User: How can a small helical binder suit a site that mixes water-avoiding side chains with positive charges and exposed backbone? The target is a DUF365 domain-containing protein.

Target sequence: MSTITGVTFPVPKHLMPRFFAEGKTVFIKPATVFKELKPGMKLVFYQSHEDTGYVGEATIKRIVIDDDPLAFFETFGDAIFLTKEEAKAYVENQERWQGVRVRKEAPRKRPWMALELEDVQKYDTVKKPERFVPVGGRYLKE

Starting minibinder: QYKIVIRDEVDLEFYLWLKERIGDLSLFPHARENYDSFRKAGFTEDESIEFAKEEVIYYVTLLQ

In silico complex, binder last:
Amino acid sequence: MSTITGVTFPVPKHLMPRFFAEGKTVFIKPATVFKELKPGMKLVFYQSHEDTGYVGEATIKRIVIDDDPLAFFETFGDAIFLTKEEAKAYVENQERWQGVRVRKEAPRKRPWMALELEDVQKYDTVKKPERFVPVGGRYLKE
Amino acid sequence: QYKIVIRDEVDLEFYLWLKERIGDLSLFPHARENYDSFRKAGFTEDESIEFAKEEVIYYVTLLQ
Repeated sequence: MSTITGVTFPVPKHLMPRFFAEGKTVFIKPATVFKELKPGMKLVFYQSHEDTGYVGEATIKRIVIDDDPLAFFETFGDAIFLTKEEAKAYVENQERWQGVRVRKEAPRKRPWMALELEDVQKYDTVKKPERFVPVGGRYLKE
Repeated sequence: QYKIVIRDEVDLEFYLWLKERIGDLSLFPHARENYDSFRKAGFTEDESIEFAKEEVIYYVTLLQ
């Protein structure tokens, strides 16, 4: 019997300065599977790939859902931690990485979420998670 | 170091896809863990495979 208190999402080390040094405050990613997130919950940044572990946190202020991630740039502009070109690369890589696999239906456009963050803070040390953090992230529970 | 054990058809699907399309088998436990989490959240097998693959694709795109 545990209650969701937030989420941890992996971000490669080279992108973490965008939150901690460059003042970015909007995280975006595909959204279909994290429907229980609510304003007031925490986002814990999991540094991935190298020097892995929890490196900071923020409070989720607002959650916006859109089928087109490029729409977030009209709302949030430069606050988004990815550039518009980087967001477009996901769509292009979606088709490339799936390769020649034939689908009977057109690829389903998956909704995206934008998490507007407040109280972004970097930890003094990298903290080890209690459980494996997969590349898609996981809910945090108490 | 990781060792991949193929327990079911879902493992085989992730193994072949990661080997042939992504080129990085170290992501196998990530894909399977995400898949299992999505199944527990009530998504179908096909949805959970698709969403686990999309999480891998998002992540590898961020590494670029």

Model: It has to cover nonpolar surface while offering partners to the polar groups it shields from water. Every structure and binding outcome here comes from computation, not measurement.

User: Would the binder mutation Phe38Val hurt how it sticks?

Model: No, the prediction shows no real effect. In helix 2, the smaller valine still reaches target Val33. The starting design remains the best so far.

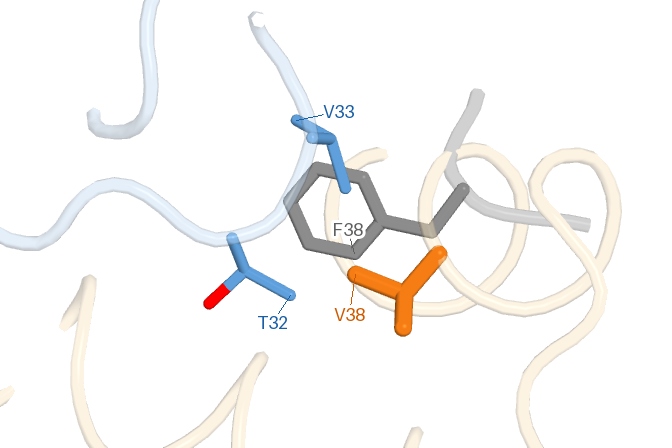
Phe38Val near target Thr32 and Val33, with the old side chain gray, the new orange and target residues blue. Only one of the repeated predictions is pictured each time, with dashes for its possible hydrogen bonds; only those that persist from model to model count as bonds in the text.

User: Is the Asn34Gln candidate expected to keep, gain or lose binding?

Model: It is expected to keep it. This helix 2 residue trades contact with target Pro134 for a hydrogen bond to target Gly136's backbone. The mutation is not retained.

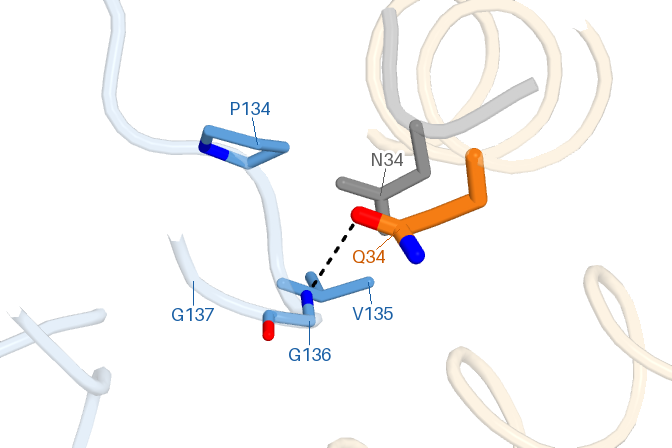
Asn34Gln near target Pro134 and Gly136.

User: What do His30Leu and Leu62Phe do to binding?

Model: They weaken predicted binding. Originally, binder His30 hydrogen-bonds to target Val135's backbone, while binder Leu62, in helix 3, nestles among target Pro12, Leu15, Phe81 and Leu82. Lost bonding or crowding might be responsible, but the candidate cannot be placed reliably.

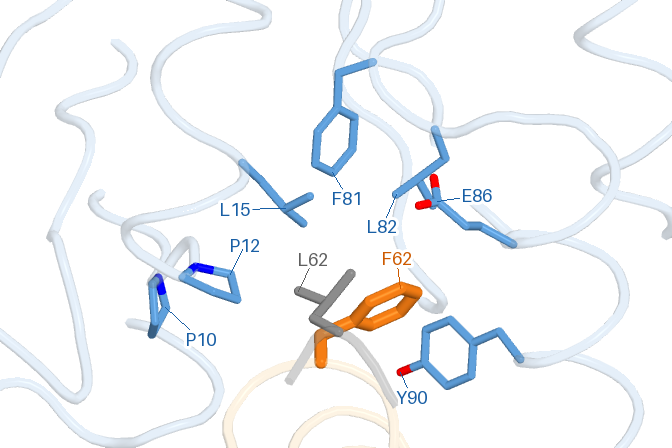
Leu62Phe near target Pro12, Leu15, Phe81 and Leu82.

User: Is the candidate with Tyr59Thr and Leu63Pro a weaker or stronger partner?

Model: Weaker, as modelled. The original residues meet target Ser48, Val135, Pro12 and His49. Proline may disturb the end of helix 3, though the new arrangement is uncertain.

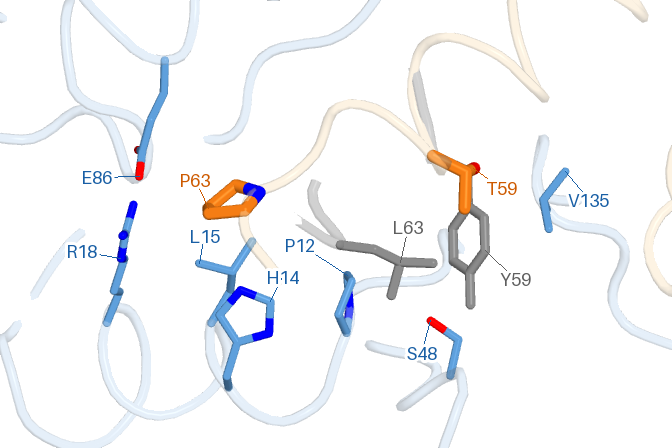
Tyr59Thr and Leu63Pro, overlaid on the earlier pose, near target Pro12, Ser48 and Val135.

User: Does combining Ile22Ala, Tyr58Val, Thr61Gln and Leu62Met help or hurt?

Model: It is predicted to hurt. Alanine loses target Trp97. Valine gives up tyrosine's hydrogen bond to target Ile28's backbone and its packing against target Lys29, Pro30, Tyr90 and Trp112. Glutamine and methionine stay engaged, so the shortened side chains are likelier causes.

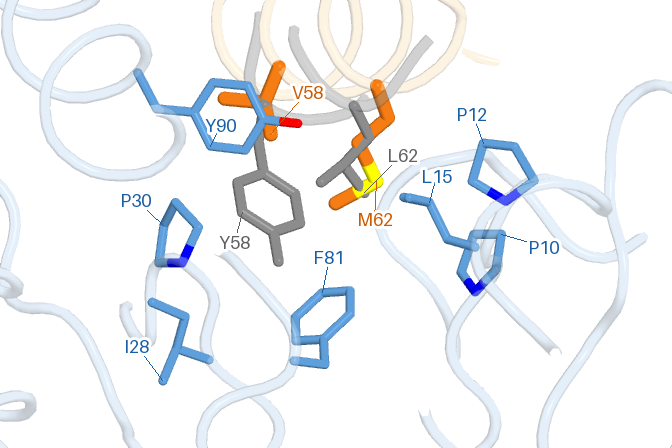
Leu62Met and Tyr58Val near target Leu15, Ile28 and Tyr90.

User: Would Trp17Gln with Asn34Thr hurt?

Model: Yes, it's predicted to hurt. In helix 1, glutamine meets target Trp97 and Val100, where tryptophan only grazes the former. Threonine exchanges target Pro134 for a hydrogen bond to target Gly136. These contacts don't explain the decline.

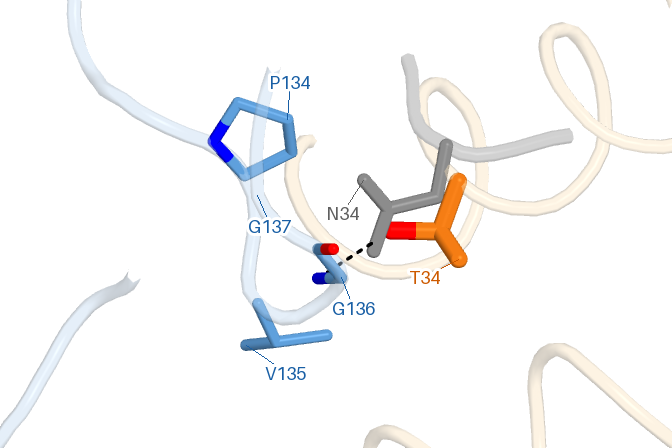
Asn34Thr near target Pro134 and Gly136.

User: Should Phe43His with Tyr58His keep, gain or lose binding?

Model: A loss is expected. Binder loop residue 43 nearly loses target Val33. Binder His58 keeps target Lys29 and Pro30 but loses Ile28, Tyr90 and Trp112, again suggesting that tyrosine's reach matters.

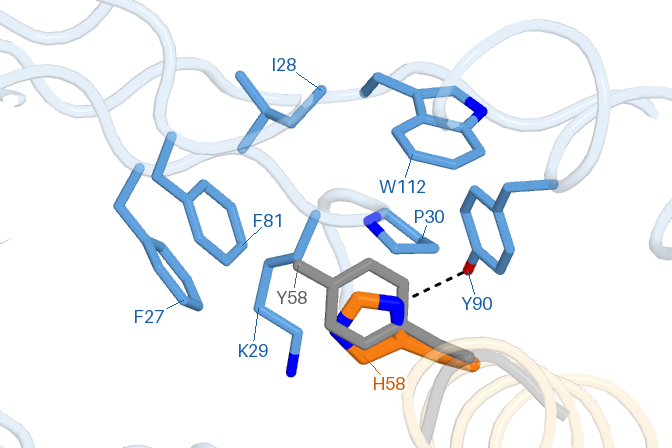
Tyr58His near target Ile28, Pro30, Tyr90 and Trp112.

User: What do Ile22Val, Lys53Trp, Tyr59Thr and Leu63Met do?

Model: They weaken computed binding. The replaced residues include partners of target Trp97, Val135 and Pro12, but without a dependable structure the cause is unresolved.

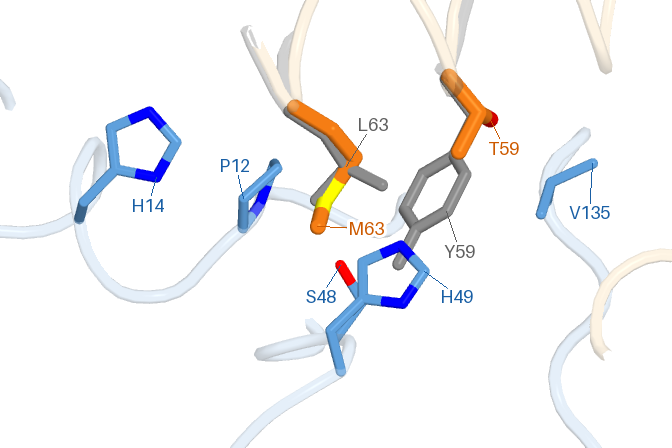
Tyr59Thr and Leu63Met near target Pro12, Ser48 and Val135.

User: Does Phe38Gln make a weaker or stronger partner?

Model: Neither, by prediction. Glutamine still touches target Val33, so a ring seems dispensable here. The starting design stays.

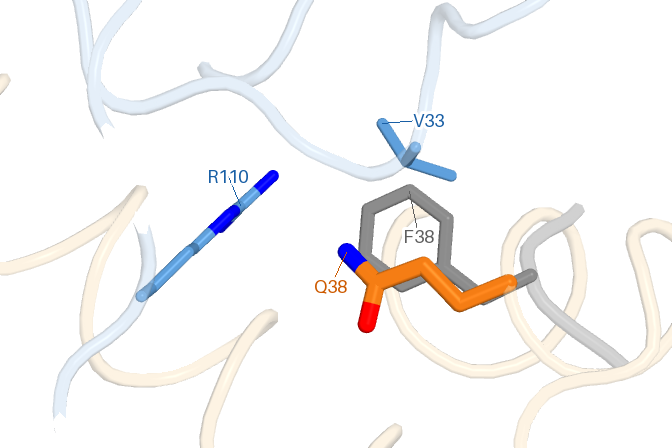
Phe38Gln near target Val33 and Arg110.

User: Does Glu54Asp help or hurt?

Model: It helps predicted binding. This helix 3 acid keeps its salt bridge with target Arg110 and adds hydrogen bonds to target Gln94 and Gln98. The shorter chain probably positions its carboxylate better for those amides. This becomes the best design so far.

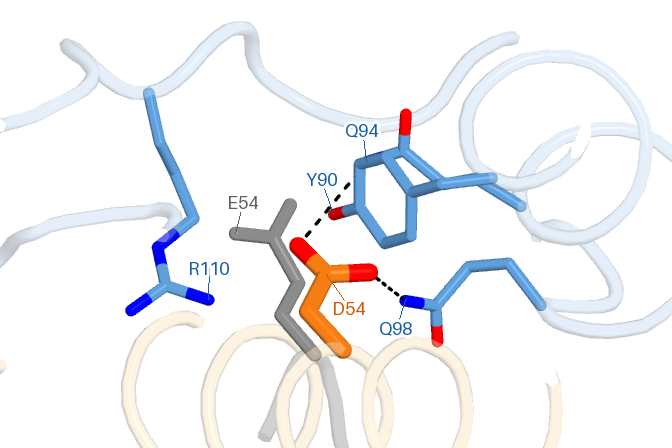
Glu54Asp near target Gln94, Gln98 and Arg110.

User: Would Asp54Glu with Glu55Asp hurt that design?

Model: Yes, it's predicted to hurt. Binder residue 54 loses its hydrogen bonds to target Gln94 and Gln98, while residue 55 keeps salt bridges with target Lys29 and Arg110. Either mutation could contribute.

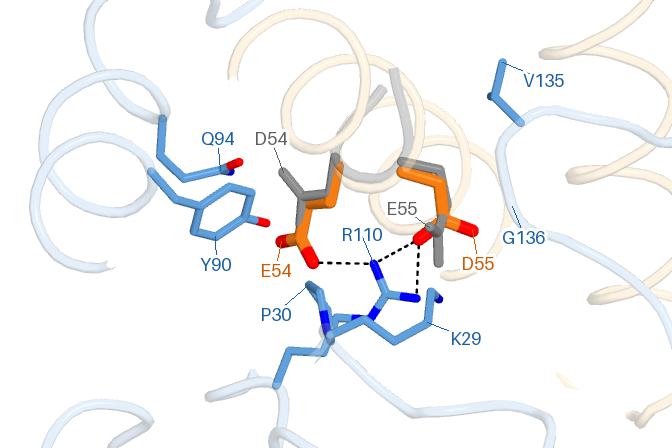
Asp54Glu and Glu55Asp near target Lys29, Gln94 and Arg110.

User: Is Ser37Gln with Phe43Tyr expected to keep, gain or lose binding?

Model: A gain is expected. Serine has no lasting contact, whereas glutamine hydrogen-bonds to target Gly137's backbone. Tyrosine replaces packing against target Thr32 and Val33 with hydrogen bonds to target Lys35 and the Thr32 backbone. Longer polar reach plausibly helps, and both mutations carry forward.

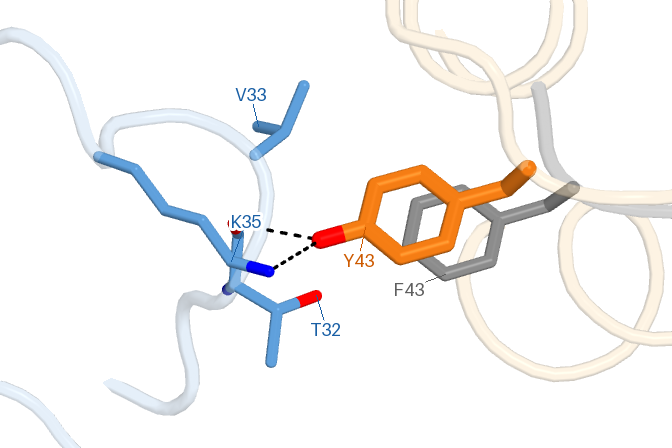
Phe43Tyr near target Thr32, Val33 and Lys35.

User: What do Arg21Glu and Asn34Thr do?

Model: Nothing notable; modelled binding holds steady. Binder residue 21 touches target Val100 with either charge, while threonine drops the hydrogen bond that asparagine now makes to target Gly136. This candidate is set aside.

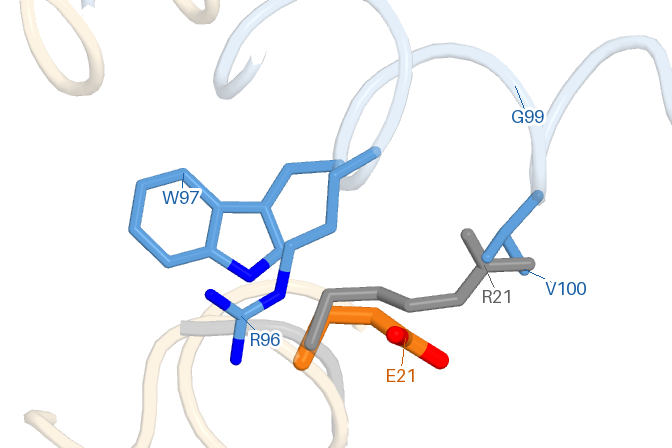
Arg21Glu near target Arg96, Trp97 and Val100.

User: Do Gln37Glu, Tyr43Phe, Asp54Glu and Glu55Asp make a weaker or stronger partner?

Model: Far weaker, as predicted. Hydrogen bonds to target Gly137, Thr32, Lys35, Gln94 and Gln98 disappear. Salt bridges to target Lys29 and Arg110 apparently cannot compensate.

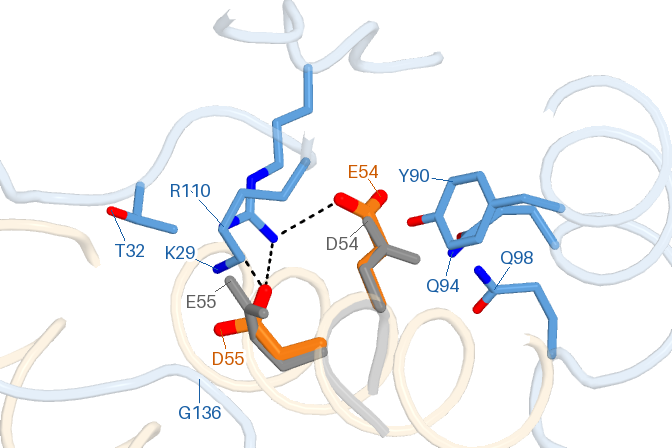
Asp54Glu and Glu55Asp near target Lys29, Gln94, Gln98 and Arg110.

User: Does combining Ile22Tyr, Asn34Thr, Phe38Gln and Val56Phe help or hurt?

Model: It helps computed binding. Tyrosine keeps target Trp97, and glutamine adds a hydrogen bond to target Thr32. Threonine trades its bond to target Gly136 for contact with target Val135, which phenylalanine also covers where valine only grazes it. Burying that nonpolar side chain may contribute. All four join the best design so far.

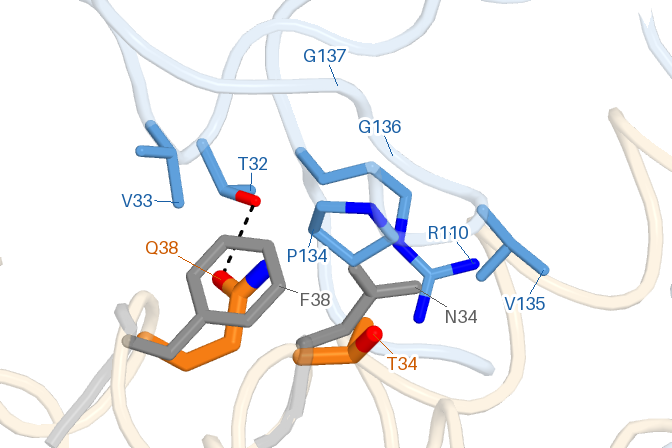
Phe38Gln and Asn34Thr near target Thr32, Val33 and Val135.

User: Would Phe56Val alone hurt?

Model: Yes, it's predicted to hurt greatly. From helix 3, valine scarcely reaches target Val135, and binder Thr34 loses that contact too. This isolates phenylalanine's value in this design, probably as bulk that fills a gap.

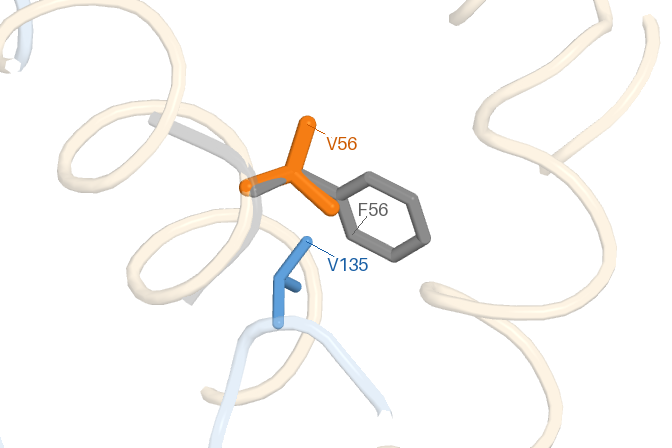
Phe56Val near target Val135.

User: Should Glu55Asp alone keep, gain or lose binding?

Model: A large loss is expected. Aspartate retains target Lys29 and Gly136 and even adds a salt bridge with target Arg110, so its own contacts don't explain this. Binder Trp17, Thr34 and Gln37 lose contacts, perhaps because the shorter acid shifts the binder.

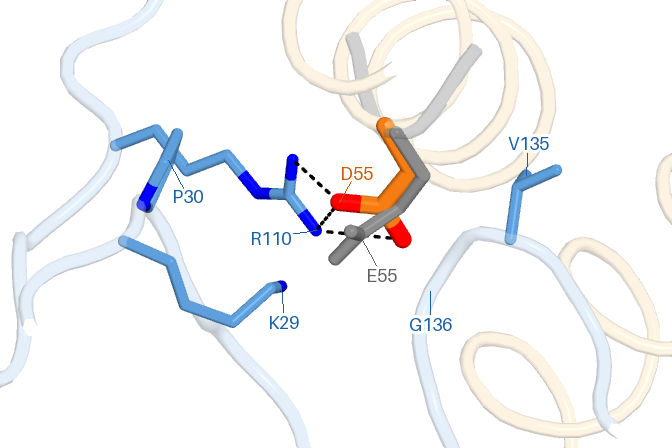
Glu55Asp near target Lys29, Arg110 and Gly136.

User: What do Arg21Glu, Gln38Phe, Glu55Asp and Phe56Thr do?

Model: They sharply weaken predicted binding. Binder residue 21 loses hydrogen bonds to the target's Arg96 and Trp97 backbone, residue 38 loses target Thr32, and threonine hardly reaches target Val135. Aspartate keeps target Lys29, yet the single mutations suggest that positions 55 and 56 both contribute.

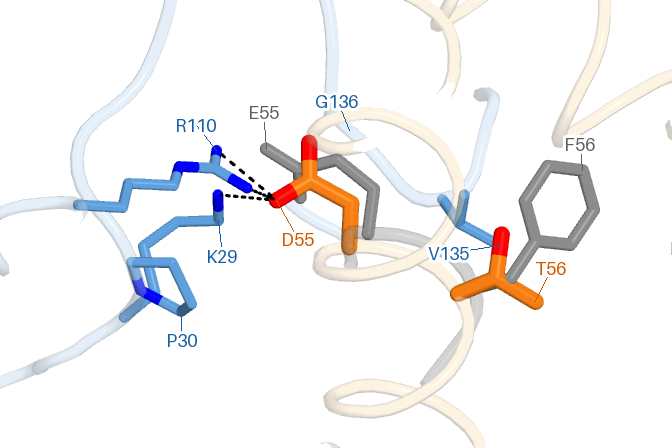
Glu55Asp and Phe56Thr near target Lys29, Arg110 and Val135.

User: Which design is best overall?

Model: The one carrying Ile22Tyr, Asn34Thr, Ser37Gln, Phe38Gln, Phe43Tyr, Glu54Asp and Val56Phe, predicted to bind far better than the start.

Final sequence: QYKIVIRDEVDLEFYLWLKERYGDLSLFPHARETYDQQRKAGYTEDESIEFAKDEFIYYVTLLQ

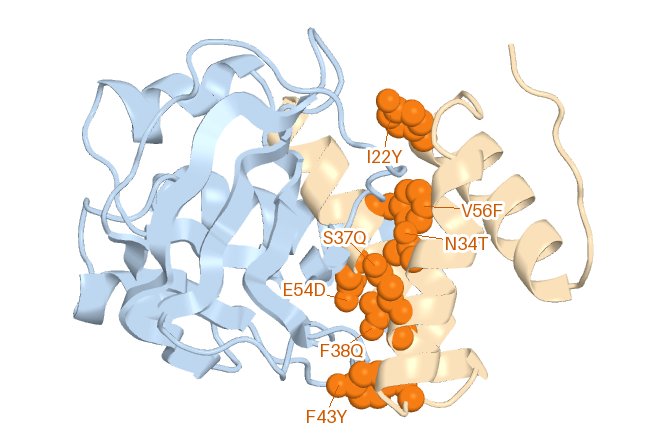
The final complex, with target pale blue, binder pale orange and changed side chains as orange spheres.

User: What does this target want from a binder?

Model: The predictions favor an interface centered on binder helix 3: a short acid at 54 for target Gln94, Gln98 and Arg110, a longer acid at 55 near target Lys29, and phenylalanine at 56 against target Val135.

Evidence from combined mutations also supports keeping binder Tyr58 and Tyr59, Leu62 and Leu63 for nonpolar packing, and His30, Gln37 and Tyr43 for hydrogen bonds to target backbone. Binder position 38 appears more tolerant.

The predictions disfavor shrinking the helix 3 aromatics or treating aspartate and glutamate as interchangeable: the shorter acid is favored at one position and costly at its neighbor, even with salt bridges intact.